# Mutating a minibinder against hypoxanthine-guanine phosphoribosyltransferase

The target is hypoxanthine-guanine phosphoribosyltransferase from Pseudomonadota.

Target sequence: MTTKINLPENCELIFDNTHISNAIDNLAAALNQQLLDEEPVILCVMQGGLIFSGHIIPRLDCMLEIDYIHATRYNNKKTGSELVWKAYPVTPLKQRTVLILDDILDEGQTLQSIIKYCESQGATKILSAVLLQKNHNRCVSSDLTDNIALTVEDKYVFGFGMDYDGKYRQLDSIYALKD

Starting binder: MDAFFKNPRNGYAYLLLLSYLLRRHENGEGDDEELEAAVEAYEKYYHHFRRYRRHFRRLLRRYRRHRRRRRQ

A model of the two together, with the target as the first chain:
């Protein structure tokens, strides 16, 4: 008997698994070119980047080390980036190439802060890659990453690691809520 | 969760999850129930993750060792 997940009523499929897999193939090919002769430390951004990381890392050809980073926004409205750091990597980053893997580039504050953290720890080269970039003009910086698998309209998305009310991260496709 | 575990490409993501949860728990930051549930789910569905079997065995040995130290 097949178990069906009850999707929210007001949503639409935007990328099925085949589309996502092909996009990840293309992104991995680009990263393999950028990582020629490198032995990077991969930082998986938790929690949303977990699924994406699990799919793209086996496609990378280089010798690599894997670690995790977890920072969430402290919604205090006192402007400035107040992040709560739940987990730091234990792998030394000094004089290393670092590849940061995250699920979505929206406004970019978390990714920017992670990049600054890696710089503060002495990383000499920092790359980042995201599964999705939202198509809007609210990003904190235009140069956070060029490594983007898919672009999505400015909608609430879930699936493939990204949650809606703490649910749906396990879906093999990406959905968006309709307005 | 059945759809997640039936996709063989999700096996590596699950390895990453267990590794992350175990490290947080070893550092005193994790929820015992969350880690135990993740290990139980792996043990129920391990046949879908044959490609990474050796990696999972190492993690489970580490988990069992850690669990023994926390008992009297």
């Amino acid at each position: 008997m097949t178990t069906k997940i009850n999707l929210p009523e007001n949503c639409e499929l935007i990328f099925d698994n085949t589309h996502i897999s092909n996009a990840i193939d293309n992104l991995a090919a680009a990263l393999n070119q950028q990582l020629l002769d490198e032995e990077p430390v991969i930082l998986c951004v938790m929690q949303g980047g977990l699924i994406f990381s699990g799919h793209i890392i086996p496609r990378l050809d280089c010798m690599l080390e894997i670690d995790y980073i977890h920072a969430t926004r402290y919604n205090n409205k006192k402007t400035g980036s107040e992040l709560v750091w739940k987990a730091y990597p234990v792998t030394p980053l000094k004089q290393r190439t670092v590849l940061i893997l995250d699920d979505i580039l929206d406004e970019g504050q978390t990714l920017q802060s992670i990049i600054k953290y890696c710089e503060s720890q002495g990383a000499t080269k920092i790359l980042s890659a995201v599964l999705l970039q939202k198509n809007h003009n609210r990003c904190v910086s235009s140069d956070l990453t060029d490594n983007i698998a898919l672009t999505v309209e400015d909608k609430y998305v879930f699936g493939f690691g990204m949650d809606y009310d703490g649910k749906y991260r396990q879906l093999d496709s990406i959905y968006a809520l309709k307005d | 969760m059945d759809a997640f575990f039936k996709n063989p490409r999700n096996g590596y993501a699950y390895l990453l999850l267990l590794s992350y949860l175990l490290r947080r728990h070893e550092n005193g930051e994790g929820d015992d129930e969350e880690l135990e549930a993740a290990v139980e789910a792996y043990e129920k569905y391990y046949h879908h993750f044959r490609r990474y079997r050796r990696h999972f065995r190492r993690l489970l040995r580490r988990y069992r060792r850690h669990r023994r130290r926390r008992r009297q």

All structures and effects here come from comparing computed predictions of the interface, not from measurement.

## Y20Q and E26Q

Would Y20Q with E26Q make the starting binder hold the target any differently?

Yes, far more weakly, the prediction says. In helix 2, binder Y20 packs against target M46 and Y68 and hydrogen-bonds to H70, while binder E26 has no steady partner. The mutant finds no reliable placement, plausibly because glutamine cannot replace the ring's broad surface. The start remains the working design.

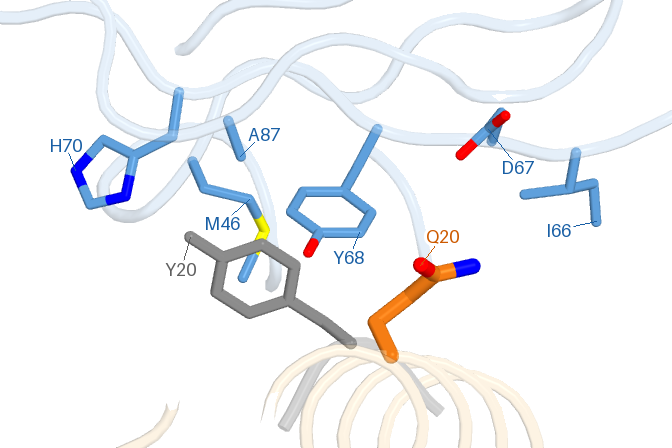
Y20Q, with the old side chain gray, the new one orange, and target residues including M46, Y68 and H70 blue. Here and below, any dashes link polar atoms that lie close in one sampled model; the text counts only contacts that most of the models share.

## L16M and E29Q

Would L16M with E29Q be expected to raise or lower binding?

Neither, and both are dropped. In helix 2, methionine keeps leucine's contacts with target L50, S53 and Y68 and trades I66 for C44 and I57, suggesting room for a flexible hydrophobic chain. Binder loop position 29 only grazes target K86 either way, and binder S19 loses its hydrogen bond to target Y68.

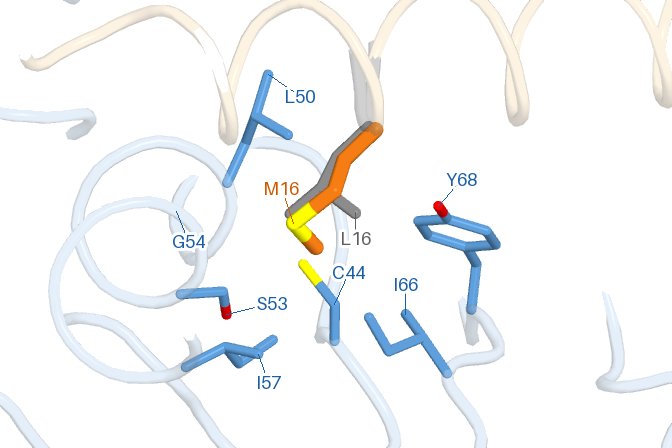
L16M among target residues including C44, L50, I57 and Y68.

## F4M and Y12K

True or false: F4M with Y12K would boost predicted affinity?

False; it falls sharply, and neither is kept. Binder F4, in helix 1, rests on target I51 and Q170, and binder Y12, in helix 2, covers target G54, I57, P58 and I66. The mutant has no dependable pose. Lysine's charge probably suits that nonpolar patch poorly, though the pair cannot be separated here.

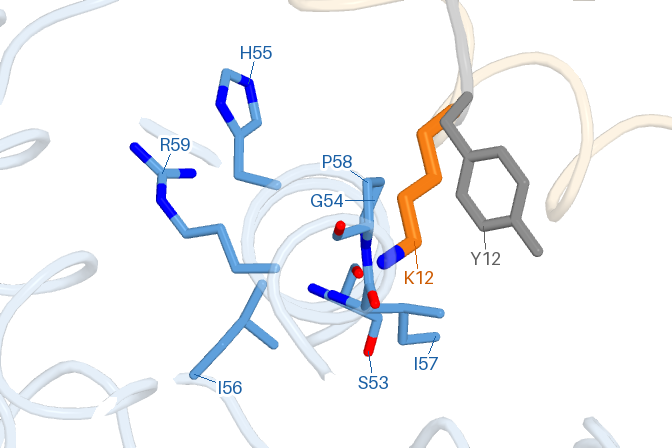
Y12K laid onto the earlier pose, near target G54, I57 and P58.

## Y12F and Y52A

Up, down or flat: where do Y12F and Y52A take predicted binding?

Down, so the working design stands. Phenylalanine retains the packing of binder Y12, alanine gives up a binder loop's faint touch on target P58, and binder L16 loses target L50. Either the missing hydroxyl or the missing loop ring could be responsible.

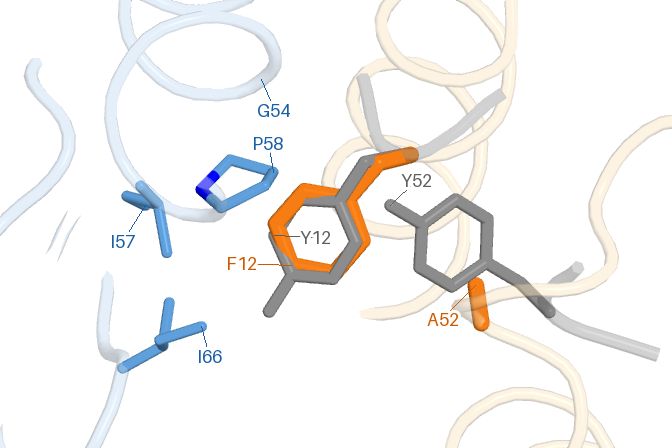
Y12F and Y52A with target G54, I57, P58 and I66.

## A3H and S19E

Is modelled binding tighter or looser after A3H and S19E?

Tighter, and both enter the working design. In helix 2, glutamate preserves serine's hydrogen bond to target Y68, and its longer chain also lies against the ring. Binder Y20 gains target A87, although binder L16 loses target L50. Position 3, in helix 1, makes no steady contact, so S19E is the likelier but unproven contributor.

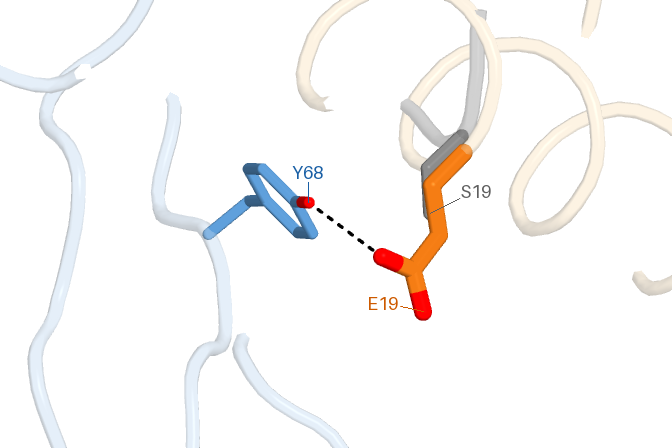
S19E beside target Y68.

## F4M and E40R

In which direction do F4M and E40R push predicted binding?

Upward, and both are kept. Methionine only brushes target L50, I51 and Q170, where phenylalanine packed against the latter two, and position 40 in helix 3 stays unengaged. The gain may be indirect: binder loop residue R9 acquires a hydrogen bond to target N17 and a salt bridge to D172. This also points to Y12K as the earlier problem.

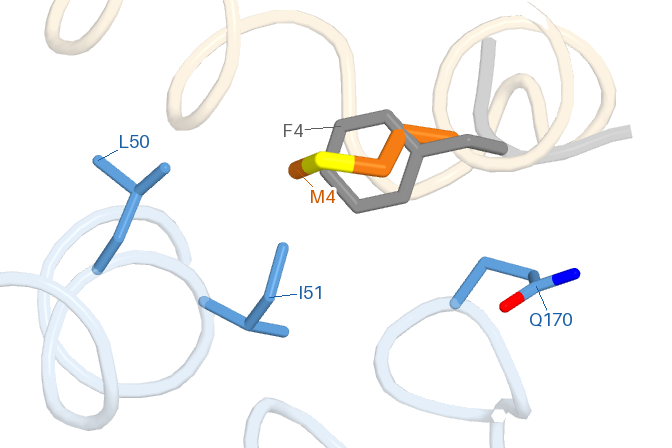
F4M near target L50, I51 and Q170.

## Y52W and H55A

Would binder mutations Y52W and H55A make any difference to predicted binding?

Essentially none, and neither is adopted. Loop position 52 and helix 4 position 55 lack steady target contacts both before and after.

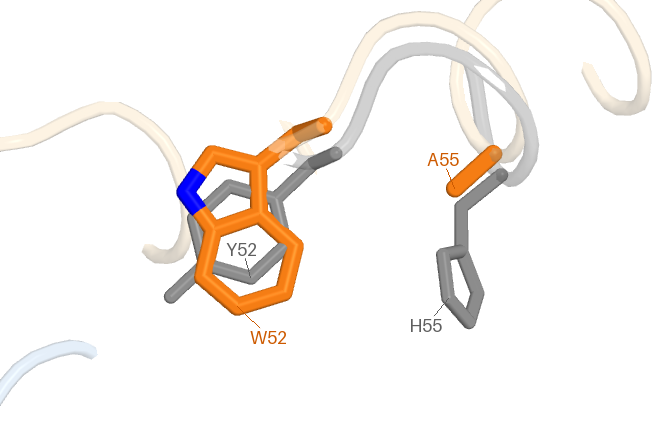
Y52W and H55A, with no target residue close enough to draw.

## R9Y and L17V

Should R9Y with L17V be expected to raise or lower binding?

Lower it greatly, so both are discarded. The mutant cannot be placed with confidence. Tyrosine lacks the charge that pairs binder R9 with target D172, and valine, in helix 2, is shorter than the leucine that reaches target L50. Either loss could matter.

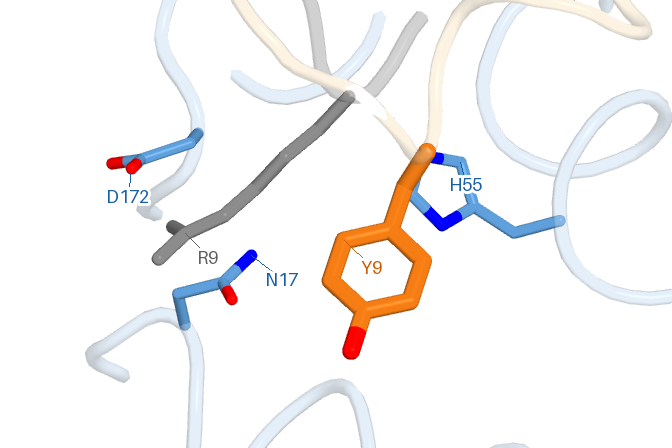
R9Y with target N17, H55 and D172.

## H3D and Y12F

True or false: H3D with Y12F would increase computed affinity?

False; it stays about level, and the working design is unchanged. Binder D3 packs against target Q170, which histidine only skims. Binder F12 keeps target G54, I57 and P58 and adds I66, suggesting that the ring matters more than the hydroxyl.

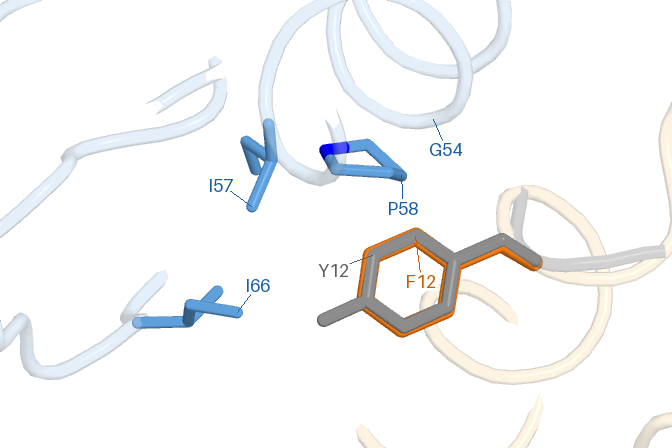
Y12F against target G54, I57, P58 and I66.

## A13R and L17S

Up, down or flat: how does predicted binding respond to A13R and L17S?

Far down, with no convincing pose, and neither is retained. In helix 2, binder A13 sits against target L50 and I51, and binder L17 also meets L50. A bulky charged arginine and a small polar serine both seem poor matches for this greasy surface.

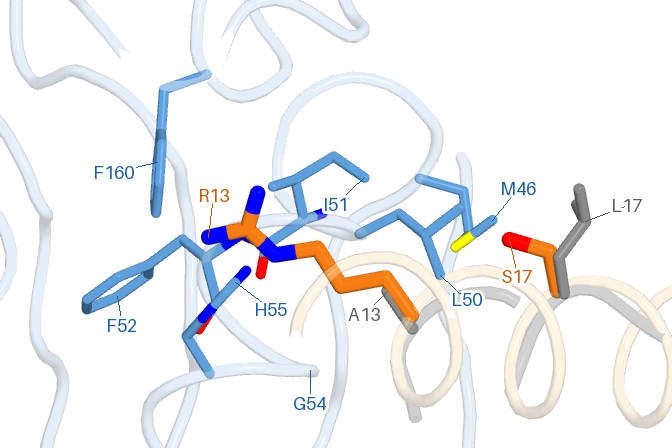
A13R and L17S laid onto the earlier pose, near target L50 and I51.

## K6F and R23E

Is tighter or looser binding expected after K6F and R23E?

Much looser, so both are rejected. Binder K6, in helix 1, has no steady partner, but R23, in helix 2, forms a salt bridge with target D67. Glutamate would set like charges together, which may explain why the mutant docks unreliably.

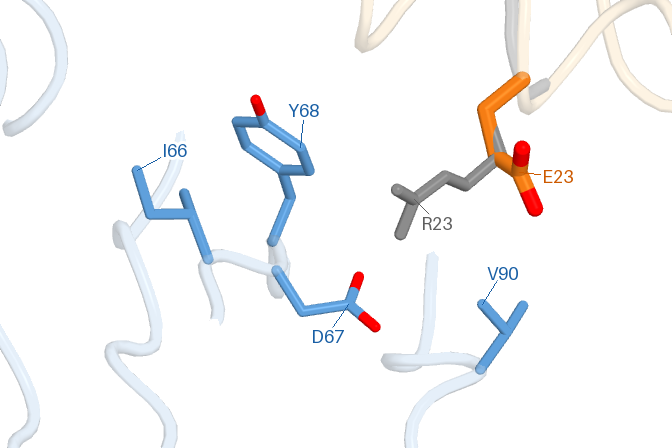
R23E laid onto the earlier pose, near target D67 and Y68.

## L17K and E34Y

Which way do L17K and E34Y move modelled binding?

Steeply downward, leaving the pose uncertain, and neither is kept. Lysine puts a charge where binder L17 meets target L50, while tyrosine replaces a helix 3 glutamate that hydrogen-bonds to target Q47. Valine, serine and lysine mutants all suggest that position 17 favors leucine, though each carries a second mutation.

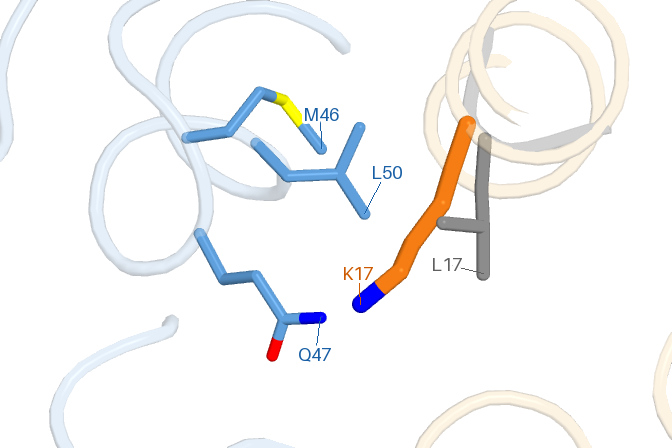
L17K laid onto the earlier pose, near target M46, Q47 and L50.

## H25N and Y52W

Would the H25N, Y52W mutant bind any differently from the working design?

Yes, it is predicted to bind more strongly, and both mutations carry forward. Binder W52 now lies against target P58, where tyrosine had no steady contact, and aromatic rings often pack well on proline. Position 25, in helix 2, stays off the target. Yet Y52W paired with H55A shows neither this contact nor a gain, so tryptophan cannot take sole credit.

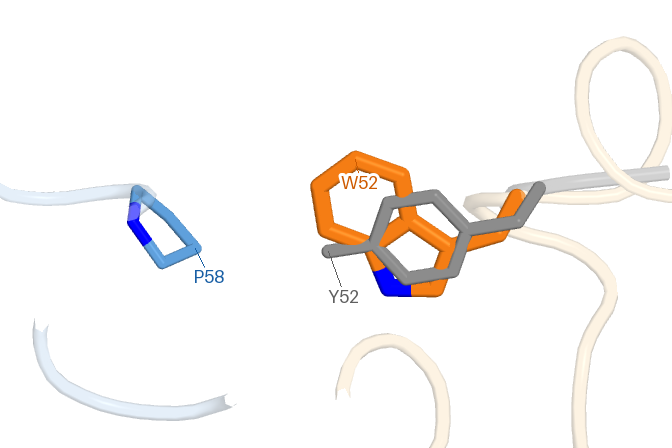
Y52W beside target P58.

## R9M and R23Y

Would R9M with R23Y be expected to raise or lower binding?

Lower it by a wide margin, so both arginines stay. At binder position 9, packing on target N17 and the D172 salt bridge give way to a faint touch on target H55. Binder position 23 exchanges target I66, D67 and Y68 for V90 and a hydrogen bond to the Y88 backbone. The binder shifts, its A13 leaving target L50 and its R24 leaving target K86. The salt bridges may help hold it in register.

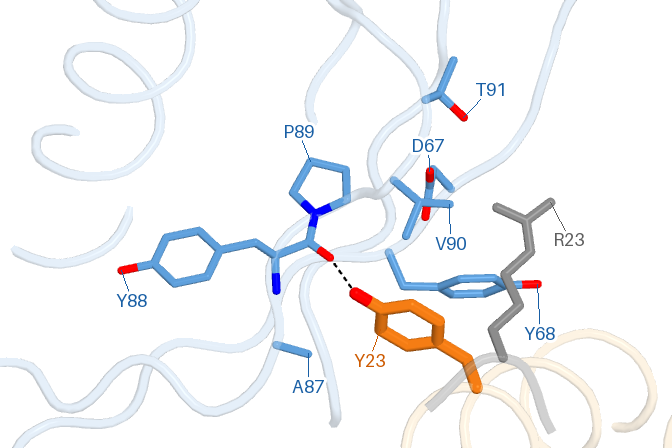
R23Y near target D67, Y88 and V90.

## L15Y and Y46H

True or false: L15Y with Y46H would boost predicted affinity?

True, and both join the working design. Neither binder position 15, in helix 2, nor 46, in helix 3, steadily touches the target before or after, so the contacts do not explain the gain.

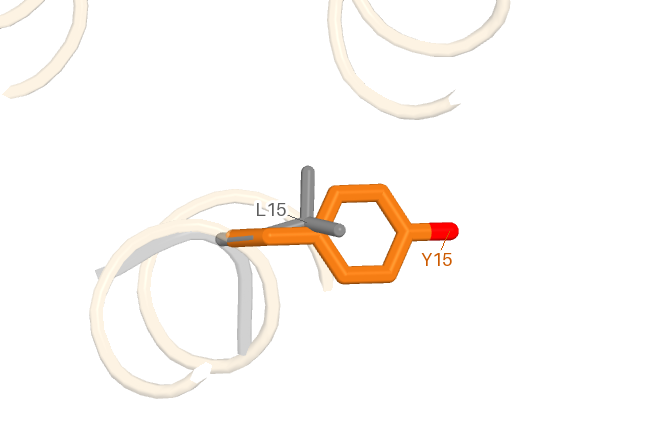
L15Y, with no target residue close enough to draw.

## Y12F and L16Q

Up, down or flat: what happens to computed binding with Y12F and L16Q?

Far down, with no trustworthy placement, and both are dropped. Binder Y12 covers target G54, I57 and P58, while binder L16 nestles against target S53, I66 and Y68. Since phenylalanine preserves the ring's packing in earlier mutants, polar glutamine in a largely hydrophobic site is the likelier cause.

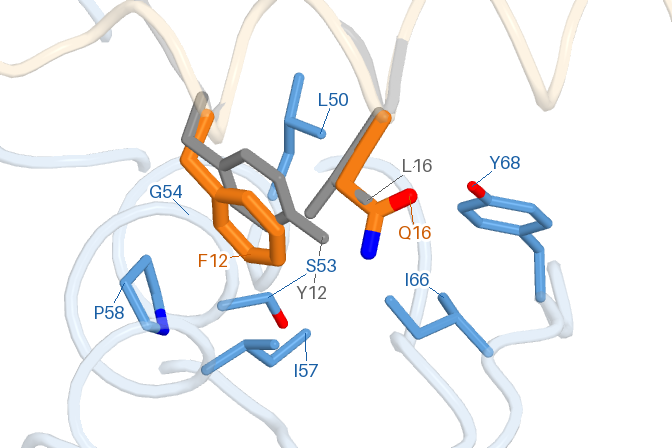
L16Q and Y12F laid onto the earlier pose, near target S53, I57, I66 and Y68.

## What the target wants from a binder

The best design carries A3H, F4M, L15Y, S19E, H25N, E40R, Y46H and Y52W, and is predicted to bind far better than the start, with a confidently modelled interface.

Final binder: MDHMFKNPRNGYAYYLLLEYLLRRNENGEGDDEELEAAVRAYEKYHHHFRRWRRHFRRLLRRYRRHRRRRRQ

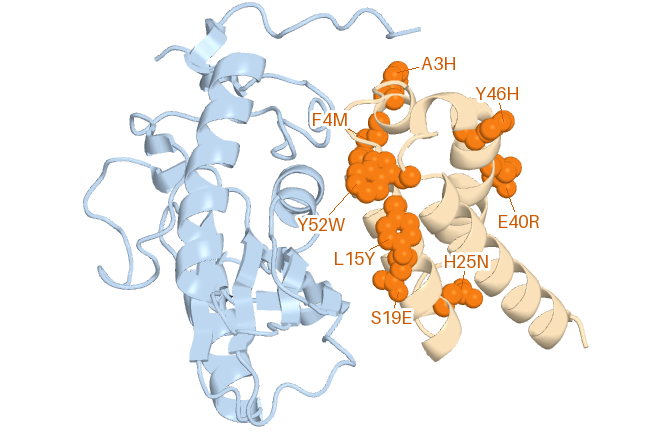
The final complex, with the target pale blue, the binder pale orange, and side chains that differ from the start as orange spheres.

The predictions favor a hydrophobic face on binder helix 2: an aromatic ring at 12 over target G54, I57 and P58, a small alanine at 13 and leucine at 17 against target L50, leucine or methionine at 16 beside target Y68, and tyrosine at 20 reaching target M46 and H70.

Around that face, they favor binder arginines at 9 and 23 for target D172 and D67, glutamate at 19 for target Y68 and, depending on context, tryptophan at 52 for target P58. Because the mutations come in pairs, these individual preferences are inferences. The predictions argue against placing charged or small polar side chains in the hydrophobic face, shortening binder L17, or removing either arginine's positive charge.